# Fitting an antibody to a bacterial PC4 domain protein

An arginine projects from one of the target's strands, offering a positive charge in a site that mixes charged and oily side chains across several strands and a helix. The target is a bacterial transcriptional coactivator p15 (PC4) C-terminal domain-containing protein, and the binder is an antibody Fv, the paired variable domains of a heavy and a light chain.

Target sequence: MSAQLIFRDKYIYTNGAIREMVIWRLPDTDSERPHGLKYRLYYGHSDKCLVRYDNERGKGDHRHEGSQEAPYTFISVEQLIQDFKADIERLRGNQYE

Starting antibody: VH: QVQLVQSGAEVKKPGASVKVSCKASGYTNKYDDFNWMRQAPGQGLEWMGWIEISKGETKYADKFQGRVTFTLDTSISTAYMELSRLRSDDTAVYYCARDSVFGGRPFAYWGQGTLVTVSS VL: DVVMTQSPLSLPVTLGQPASISCRSSQSLLEPLFGTYLHWYLQKPGQSPQLLIYKASNRLSGVPDRFSGSGSGTDFTLKISRVEAEDVGVYYCMQSFFVNYTFGQGTKLEIK

Predicted complex (target, then binder):
């Protein structure tokens, strides 16, 4: 049984920035993903990640912004998407679309 | 603007494979996807899956898993859909489509369609 | 898979009169922060489908303002305020919230 893609959305802004959200349900939980979800949420340009939430890199739930990388406390898909959207809104206030 | 031009109509026998091409021109973005749909004669639209241009990752609709393969040749901005072990009920017009550059607008651009006829 | 159910499947309309097409999904298509992942397409006779309405209610640039979309969650409506001859074709709703993406059965609009 392979992972099931349950949500995917991609958006390209006029300045070329990319927003990608991909969420998978795993057939089984594991130590890196005890909630049973695999995800990648990315905002940035082709050559520069501005913020990323993922748990694909062997470090469990993680958030990356600029040079900072830290564990992320997963609560729910809804909160994950909300946290990601809040970061995008903050970062777009610093960059003109 | 994006234009999508597909390869010409094909006639195949049951058990054969078909490979349809879809060439993109005009403004294109490597973060887009190519999506594939089909439409049997007189019937509705059916989504077959996508291939991501930037990563080459594919998603096939469950119905086609194991029979369809999507590939890319990014050097000529062309996507390919190959469907194997053809049956008569695979007779359909096959479409490629791409999203709008300014997001939230799925399948804003469509190819002209490619008729694949499977008959013995 | 999410089932998309359109009604009516056949819609004869007098020129200049309004038309209304219903689409119902078996699951909610609303993402609270990014909107509703329901879209409408028109396939005119002999042509490829074309996008009309995205995210339930947003008209694509170039689509006449006599077309409007509404609804949220599971029930959606496409309205044409005054049908013109060029509106003939098959209308499809499509959901892009859940994978696999799915289309409704289509509603064939004809001038009677």
């Amino acid at each position: 049984m392979s992972a099931q893609l349950i949500f995917r959305d991609k958006y390209i802004y006029t300045n070329g920035a990319i927003r990608e959200m991909v969420i998978w349900r795993l057939p089984d939980t594991d130590s890196e993903r005890p909630h049973g979800l695999k995800y990648r949420l990315y905002y940035g340009h082709s050559d520069k990640c501005l913020v990323r939430y993922d748990n694909e890199r062997g470090k469990g739930d993680h958030r990356h912004e600029g040079s900072q990388e830290a564990p992320y406390t997963f609560i729910s898909v809804e909160q994950l998407i909300q946290d990601f959207k809040a970061d995008i809104e903050r970062l777009r206030g610093n960059q003109y679309e | 603007q994006v234009q999508l031009v597909q390869s010409g109509a094909e006639v195949k026998k049951p058990g054969a494979s078909v490979k349809v091409s879809c060439k993109a021109s005009g403004y294109t973005n490597k973060y887009d996807d190519f999506n594939w749909m089909r439409q049997a004669p007189g019937q509705g639209l059916e989504w077959m899956g996508w291939i991501e241009i930037s990563k080459g990752e594919t998603k096939y609709a469950d119905k086609f898993q194991g029979r369809v393969t999507f590939t890319l040749d990014t050097s000529i901005s062309t996507a390919y859909m190959e469907l194997s072990r053809l049956r008569s009920d695979d007779t359909a017009v096959y479409y490629c489509a791409r999203d709008s550059v300014f997001g939230g607008r799925p399948f804003a651009y469509w190819g002209q369609g490619t008729l694949v006829t499977v008959s013995s | 898979d999410v089932v998309m159910t359109q009604s009516p499947l056949s819609l004869p309309v007098t020129l200049g009169q309004p038309a209304s097409i219903s689409c119902r999904s078996s699951q909610s298509l609303l993402e609270p922060l990014f909107g509703t992942y329901l879209h409408w397409y028109l396939q005119k006779p002999g042509q490829s489908p074309q996008l009309l309405i995205y995210k339930a209610s947003n008209r694509l640039s170039g689509v006449p303002d006599r077309f409007s979309g509404s609804g949220s969650g599971t029930d959606f409506t496409l309205k044409i305020s005054r049908v013109e001859a060029e509106d003939v074709g098959v209308y499809y709703c499509m959901q892009s919230f859940f994978v696999n993406y799915t289309f409704g059965q289509g509603t064939k609009l004809e001038i009677k």

Numbering runs sequentially along each chain and follows no antibody convention. All structures and binding changes here are computed, and none has been confirmed by measurement.

That arginine, target Arg8, starts out forming salt bridges with heavy-chain Asp33 and Glu52. The heavy chain also covers target Lys10 and Ile12, while the light chain reaches from target Phe7 to the helix bearing Ile81 and Lys85. Each mutant is made from, and compared with, the best design so far: the incumbent.

## Heavy-chain Trp50→Met

Taken on its own, heavy-chain Trp50→Met appears binding-neutral in the prediction. The tryptophan, in CDR-H2, rests against target Leu5 and Arg8, and methionine keeps only Arg8. Elsewhere, heavy-chain Glu52 gains a salt bridge to target Lys10, and heavy-chain Tyr31 loses touch with target Ser46. These shifts may cancel out. Tryptophan stays.

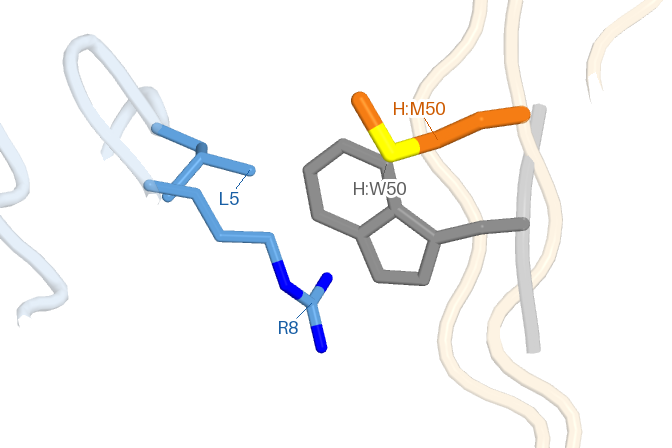
Heavy-chain Trp50→Met, with the old side chain in gray, the new one in orange, and target Leu5 and Arg8 in blue. Dashes in these pictures mark polar contacts in a single prediction; the text follows the consensus of the predictions, so the two can differ.

## Light-chain Phe34→Asp

For light-chain Phe34→Asp, the computed call is weaker binding than the incumbent's. This CDR-L1 phenylalanine lies between target Arg19 and Met21 on a strand and Ile81 and Lys85 on the helix. The aspartate cannot be placed reliably, so its contacts are unknown, but trading a broad nonpolar ring for a small charge plausibly costs packing. The swap is dropped.

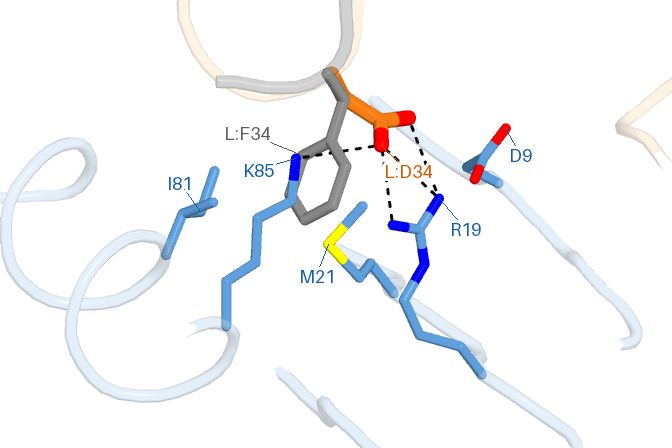
Light-chain Phe34→Asp beside target Asp9, Arg19, Met21, Ile81 and Lys85.

## Heavy-chain Glu52→Trp

Consider heavy-chain Glu52→Trp, which tends to worsen predicted binding. The CDR-H2 glutamate pairs with target Arg8, although it also sits near the like charge of target Glu20. Tryptophan removes both the attraction and the repulsion while adding bulk. Its position is uncertain, so the lost salt bridge is only a likely cause. Glutamate remains.

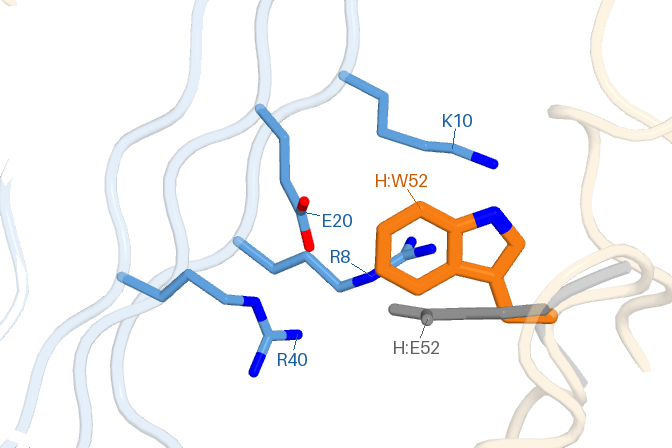
Heavy-chain Glu52→Trp with target Arg8, Lys10, Glu20 and Arg40.

## Heavy-chain Gly103→His

Given heavy-chain Gly103→His, binding is expected to improve. The CDR-H3 glycine only grazes target Tyr11 and Ile12. Histidine leans against target Tyr11 and Glu97 and forms a hydrogen bond with the latter. The gain may come from a side chain that can both reach the surface and donate a hydrogen bond. This mutant becomes the incumbent.

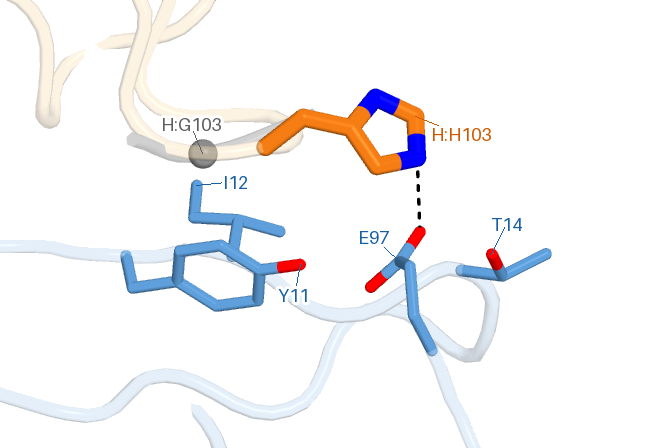
Heavy-chain Gly103→His among target Tyr11, Ile12, Thr14 and Glu97.

## Light-chain Phe34→Tyr

Checked in silico, light-chain Phe34→Tyr looks like a downgrade. Tyrosine meets target Arg19, Met21, Ile81 and Lys85 just as phenylalanine does, so the contacts do not explain the loss. One possibility is that the added hydroxyl sheds water without finding a hydrogen-bond partner in return. Phenylalanine stays.

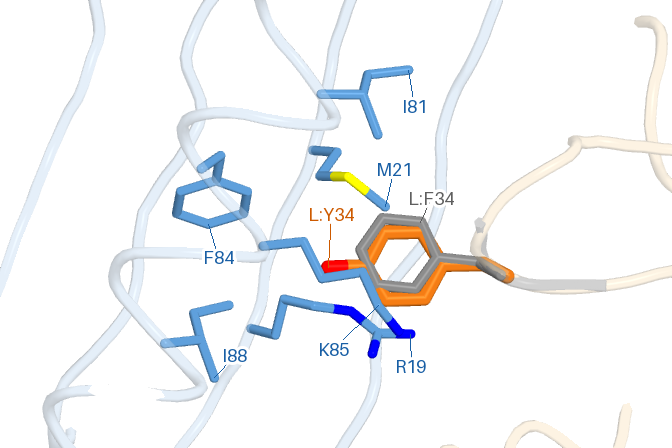
Light-chain Phe34→Tyr with target Arg19, Met21, Ile81, Phe84, Lys85 and Ile88.

## Heavy-chain Lys55→Asp + light-chain Phe34→Glu

In the computational screen, heavy-chain Lys55→Asp + light-chain Phe34→Glu is predicted to weaken binding. The CDR-H2 lysine sits near the like charge of target Arg40, and its replacement makes no lasting contact. The light-chain glutamate forms salt bridges with target Arg19 and Lys85, but loses Ile81 and approaches the negative Asp9. Heavy-chain His103 also loses its packing against target Glu97.

Neither swap can be blamed alone, and neither is kept. New salt bridges evidently do not guarantee a better prediction.

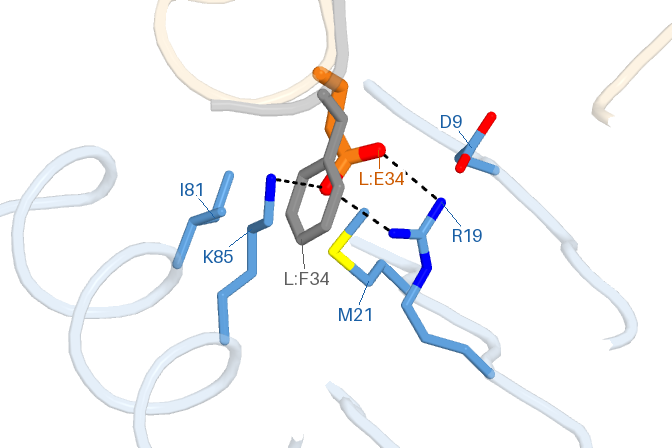
Light-chain Phe34→Glu near target Asp9, Arg19, Met21, Ile81 and Lys85.

## Light-chain Tyr37→Phe

By itself, light-chain Tyr37→Phe appears neutral for modelled binding. The CDR-L1 tyrosine touches target Asp9 and hydrogen-bonds to it. Phenylalanine gives up that bond but lies against both target Phe7 and Asp9, which suggests that the hydroxyl is dispensable. The incumbent keeps tyrosine.

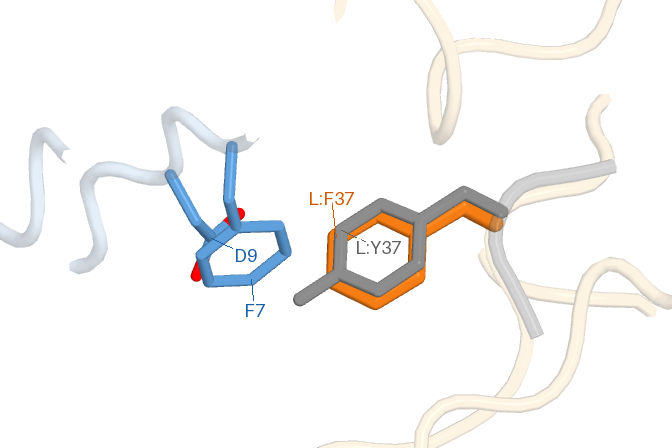
Light-chain Tyr37→Phe beside target Phe7 and Asp9.

## Light-chain Glu31→Met + Val99→Trp

For light-chain Glu31→Met + Val99→Trp, the computed call is essentially unchanged binding. In CDR-L1, methionine keeps the glutamate's contact with target Ile81 and adds Phe7. In CDR-L3, tryptophan meets target Leu5 as valine does, finding no new partner despite its size. Heavy-chain His103 loses packing with target Glu97. The tie could hide opposing effects, and the pair is set aside.

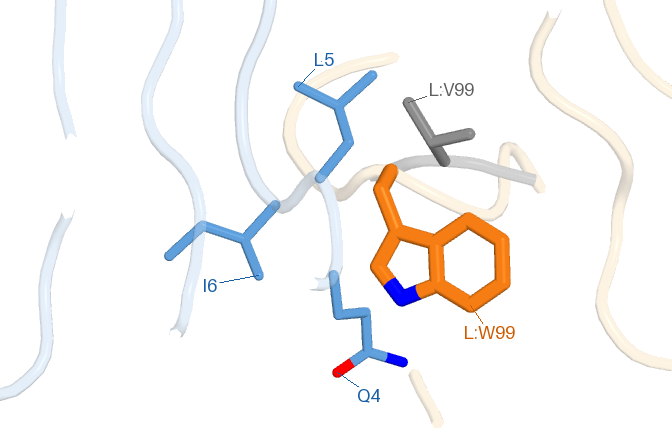
Light-chain Val99→Trp with target Gln4, Leu5 and Ile6.

## Light-chain Phe34→Val

Take light-chain Phe34→Val, which tends to reduce predicted binding. Valine retains target Met21 but no longer reaches Arg19, Ile81 or Lys85, and heavy-chain His103 again loses packing with target Glu97. Being nonpolar seems insufficient here: the side chain probably must also span the gap from strand to helix. The incumbent stands.

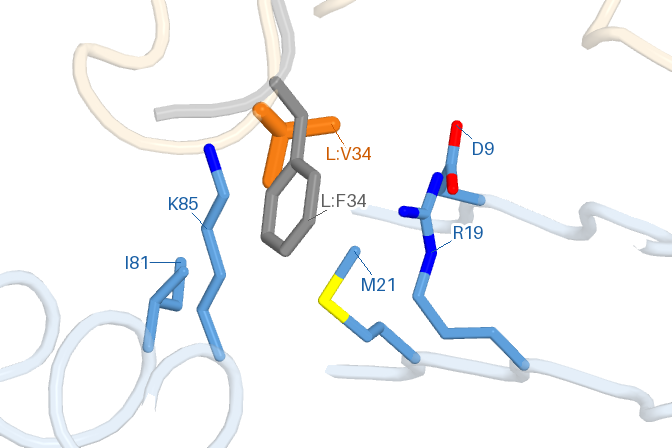
Light-chain Phe34→Val among target Asp9, Arg19, Met21, Ile81 and Lys85.

## Light-chain Ser96→Thr

With light-chain Ser96→Thr, the model expects improved binding. The CDR-L3 serine has no consistent contact with the target, and threonine only brushes target Arg8, too little to explain the result. Its branched side chain might help steady the loop. The swap joins heavy-chain His103 in the incumbent.

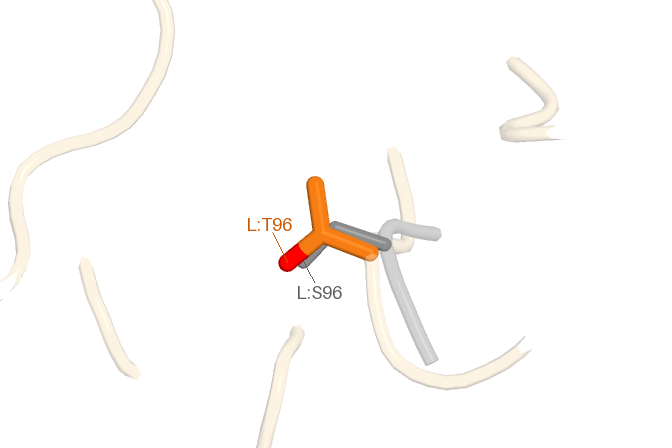
Light-chain Ser96→Thr, with no target residue near enough to be drawn.

## Heavy-chain Val101→Phe

Tested in silico, heavy-chain Val101→Phe looks like a wash. The CDR-H3 valine nestles against target Lys10, Tyr11 and Ile12, and its backbone hydrogen-bonds to that of Ile12. Phenylalanine preserves all of this except the Tyr11 contact. A grip that relies partly on backbone may explain the tolerance. Valine stays.

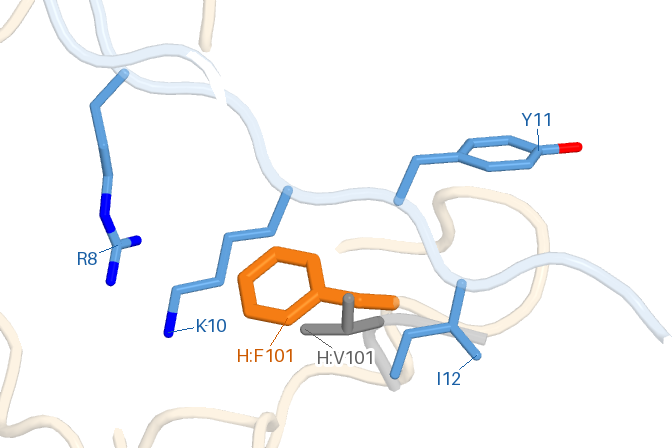
Heavy-chain Val101→Phe alongside target Arg8, Lys10, Tyr11 and Ile12.

## Heavy-chain His103→Glu

The screen predicts that heavy-chain His103→Glu weakens binding. In the current incumbent, histidine contacts target Tyr11 and Glu97, hydrogen-bonds to Thr14 and pairs its backbone with that of Ile12. Glutamate keeps only Tyr11 and the backbone bond. Nearby, heavy-chain Val101 loses target Tyr11, and heavy-chain Phe102 loses target Tyr13.

The missing hydrogen bond and looser packing are plausible causes, and an acid may be unwelcome near target Glu97. Histidine is retained.

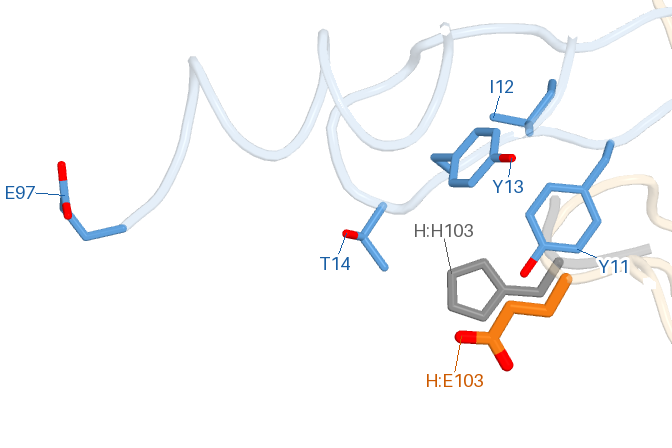
Heavy-chain His103→Glu with target Tyr11, Ile12, Tyr13, Thr14 and Glu97.

## Light-chain Glu31→Met

Taken alone, light-chain Glu31→Met appears to favor binding in the model. Both side chains now touch target Phe7 and Ile81, but this oily patch probably suits methionine better than a carboxylate. Light-chain Phe34 gains target Phe84 and Ile88, while light-chain Leu33 loses target Ile81 and heavy-chain Phe102 loses target Tyr13.

Methionine is carried forward. In the earlier tie, light-chain Trp99 may have masked its benefit, though the incumbent has also changed since then.

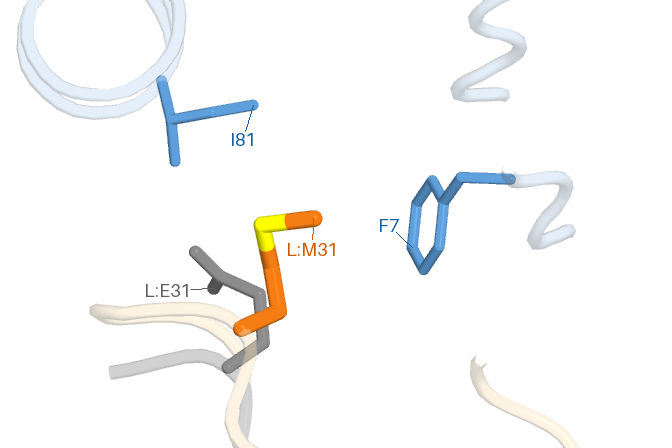
Light-chain Glu31→Met beside target Phe7 and Ile81.

## Heavy-chain Asn29→Ser + His103→Arg

For heavy-chain Asn29→Ser + His103→Arg, predicted binding is about level with the incumbent's. In CDR-H1, asparagine and serine alike only skim target Ile12. In CDR-H3, arginine loses the contact histidine now makes with target Tyr13, but keeps Tyr11, the Ile12 backbone bond and the Thr14 hydrogen bond. Another hydrogen-bond donor may therefore serve here, although arginine is not tested alone. Neither swap is adopted.

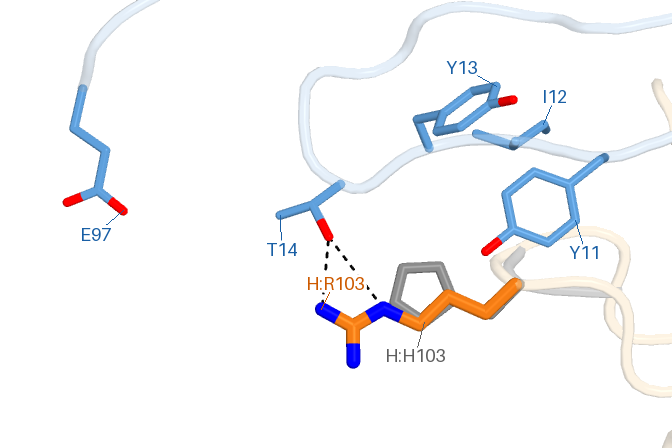
Heavy-chain His103→Arg among target Tyr11, Ile12, Tyr13, Thr14 and Glu97.

## Heavy-chain His103→Glu + light-chain Phe98→Ser

Consider heavy-chain His103→Glu + light-chain Phe98→Ser, which tends to worsen computed binding. Glutamate gives up target Tyr13 and the hydrogen bond to Thr14. In CDR-L3, serine loses the phenylalanine's faint touch on target Ile6, while light-chain Val99 picks up target Ile6 and Phe7. The result agrees with that of glutamate alone, leaving serine's effect unclear. Both are dropped.

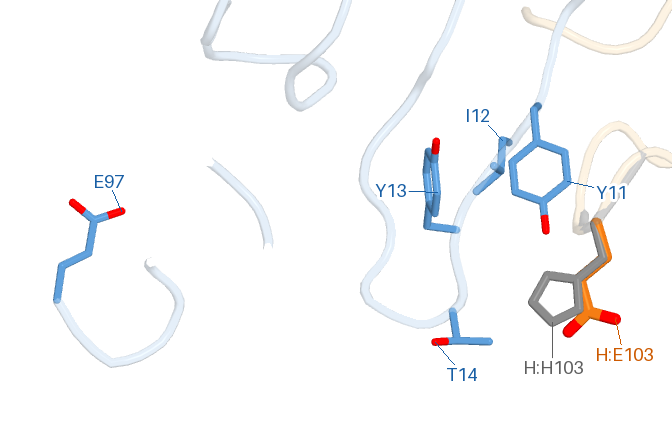
Heavy-chain His103→Glu near target Tyr11, Ile12, Tyr13, Thr14 and Glu97.

## Heavy-chain Tyr31→Trp

Given heavy-chain Tyr31→Trp, expected binding is about the same. Either CDR-H1 residue covers target Ile12 and Ile18 and hydrogen-bonds through its backbone to Lys10. Tryptophan also reaches target Ser46, apparently to little effect, perhaps because tyrosine already covers the useful nonpolar surface. Tyrosine stays.

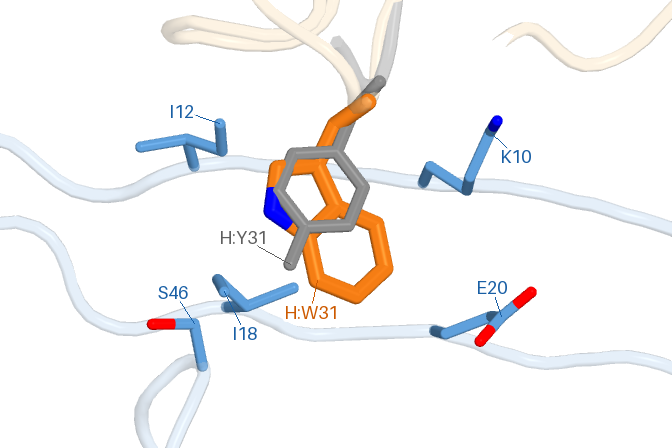
Heavy-chain Tyr31→Trp with target Lys10, Ile12, Ile18, Glu20 and Ser46.

## Heavy-chain Ser100→Lys + Phe102→Tyr

Checked in silico, heavy-chain Ser100→Lys + Phe102→Tyr looks like an upgrade. Both swaps lie in CDR-H3. Neither serine nor lysine holds a contact with the target, and tyrosine rests on target Ile12 and Thr14 as phenylalanine does. The backbone of light-chain Leu33 loses its hydrogen bond to target Lys85.

These contacts do not account for the gain, and neither swap can take sole credit. They enter the incumbent together.

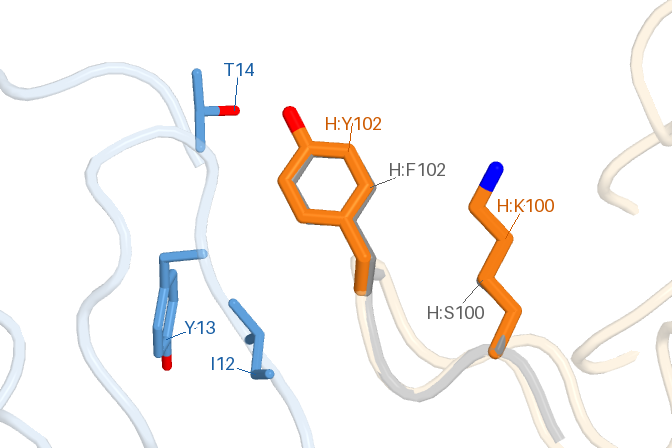
Heavy-chain Ser100→Lys + Phe102→Tyr with target Ile12, Tyr13 and Thr14.

## Heavy-chain Gly104→Val

In the screen, heavy-chain Gly104→Val is predicted to weaken binding greatly. Valine presses on target Tyr11, which the CDR-H3 glycine hardly reaches. Light-chain Pro32 gains target Glu78, and light-chain Leu33 recovers its bond to target Lys85. However, heavy-chain Glu52 loses packing against target Arg8, and heavy-chain Val101 loses both target Lys10 and its backbone bond with Ile12.

Glycine allows backbone shapes that valine resists, so the swap may distort the loop where it meets the target's strand. Glycine stays.

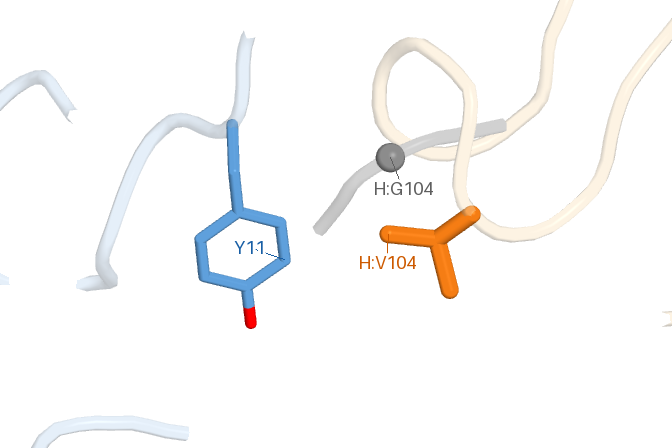
Heavy-chain Gly104→Val beside target Tyr11.

## The final incumbent

The best design of the series carries heavy-chain Ser100→Lys + Phe102→Tyr + Gly103→His and light-chain Glu31→Met + Ser96→Thr. It is predicted to bind far better than the start, and its interface is modelled with confidence.

Final antibody: VH: QVQLVQSGAEVKKPGASVKVSCKASGYTNKYDDFNWMRQAPGQGLEWMGWIEISKGETKYADKFQGRVTFTLDTSISTAYMELSRLRSDDTAVYYCARDKVYHGRPFAYWGQGTLVTVSS VL: DVVMTQSPLSLPVTLGQPASISCRSSQSLLMPLFGTYLHWYLQKPGQSPQLLIYKASNRLSGVPDRFSGSGSGTDFTLKISRVEAEDVGVYYCMQTFFVNYTFGQGTKLEIK

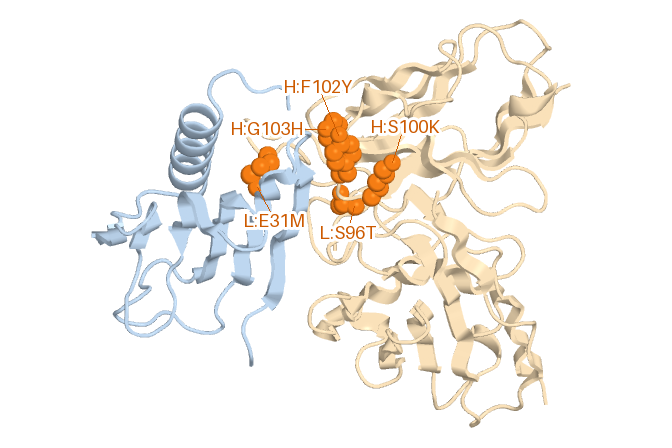
The whole final complex, with the target in pale blue, the antibody in pale orange and the side chains that differ from the start as orange spheres.

## What this target wants from a binder

Between the target's strands and helix, the predictions favor nonpolar side chains that fit closely. Light-chain Phe34 ends up against target Arg19, Met21, Ile81, Phe84, Lys85 and Ile88, and every mutant that makes it smaller, acidic or hydroxylated fares worse. Methionine is preferred to glutamate at light-chain position 31, over target Phe7 and Ile81, while either tyrosine or phenylalanine serves at light-chain position 37.

Along target Lys10 to Thr14, they favor a CDR-H3 whose backbone pairs with target Ile12 through heavy-chain positions 101 and 103. The latter does best with a side chain that covers target Tyr11 and hydrogen-bonds to Thr14: histidine, or possibly arginine. Heavy-chain Lys100 with Tyr102, and light-chain Thr96, are also favored, for reasons the contacts leave open.

At target Arg8, the favored design keeps salt bridges from heavy-chain Asp33 and Glu52. On the heavy chain, the predictions argue against tryptophan at position 52, glutamate at 103 and, most strongly, valine in place of Gly104. Extra bulk at heavy-chain positions 31 and 101 brings no predicted benefit.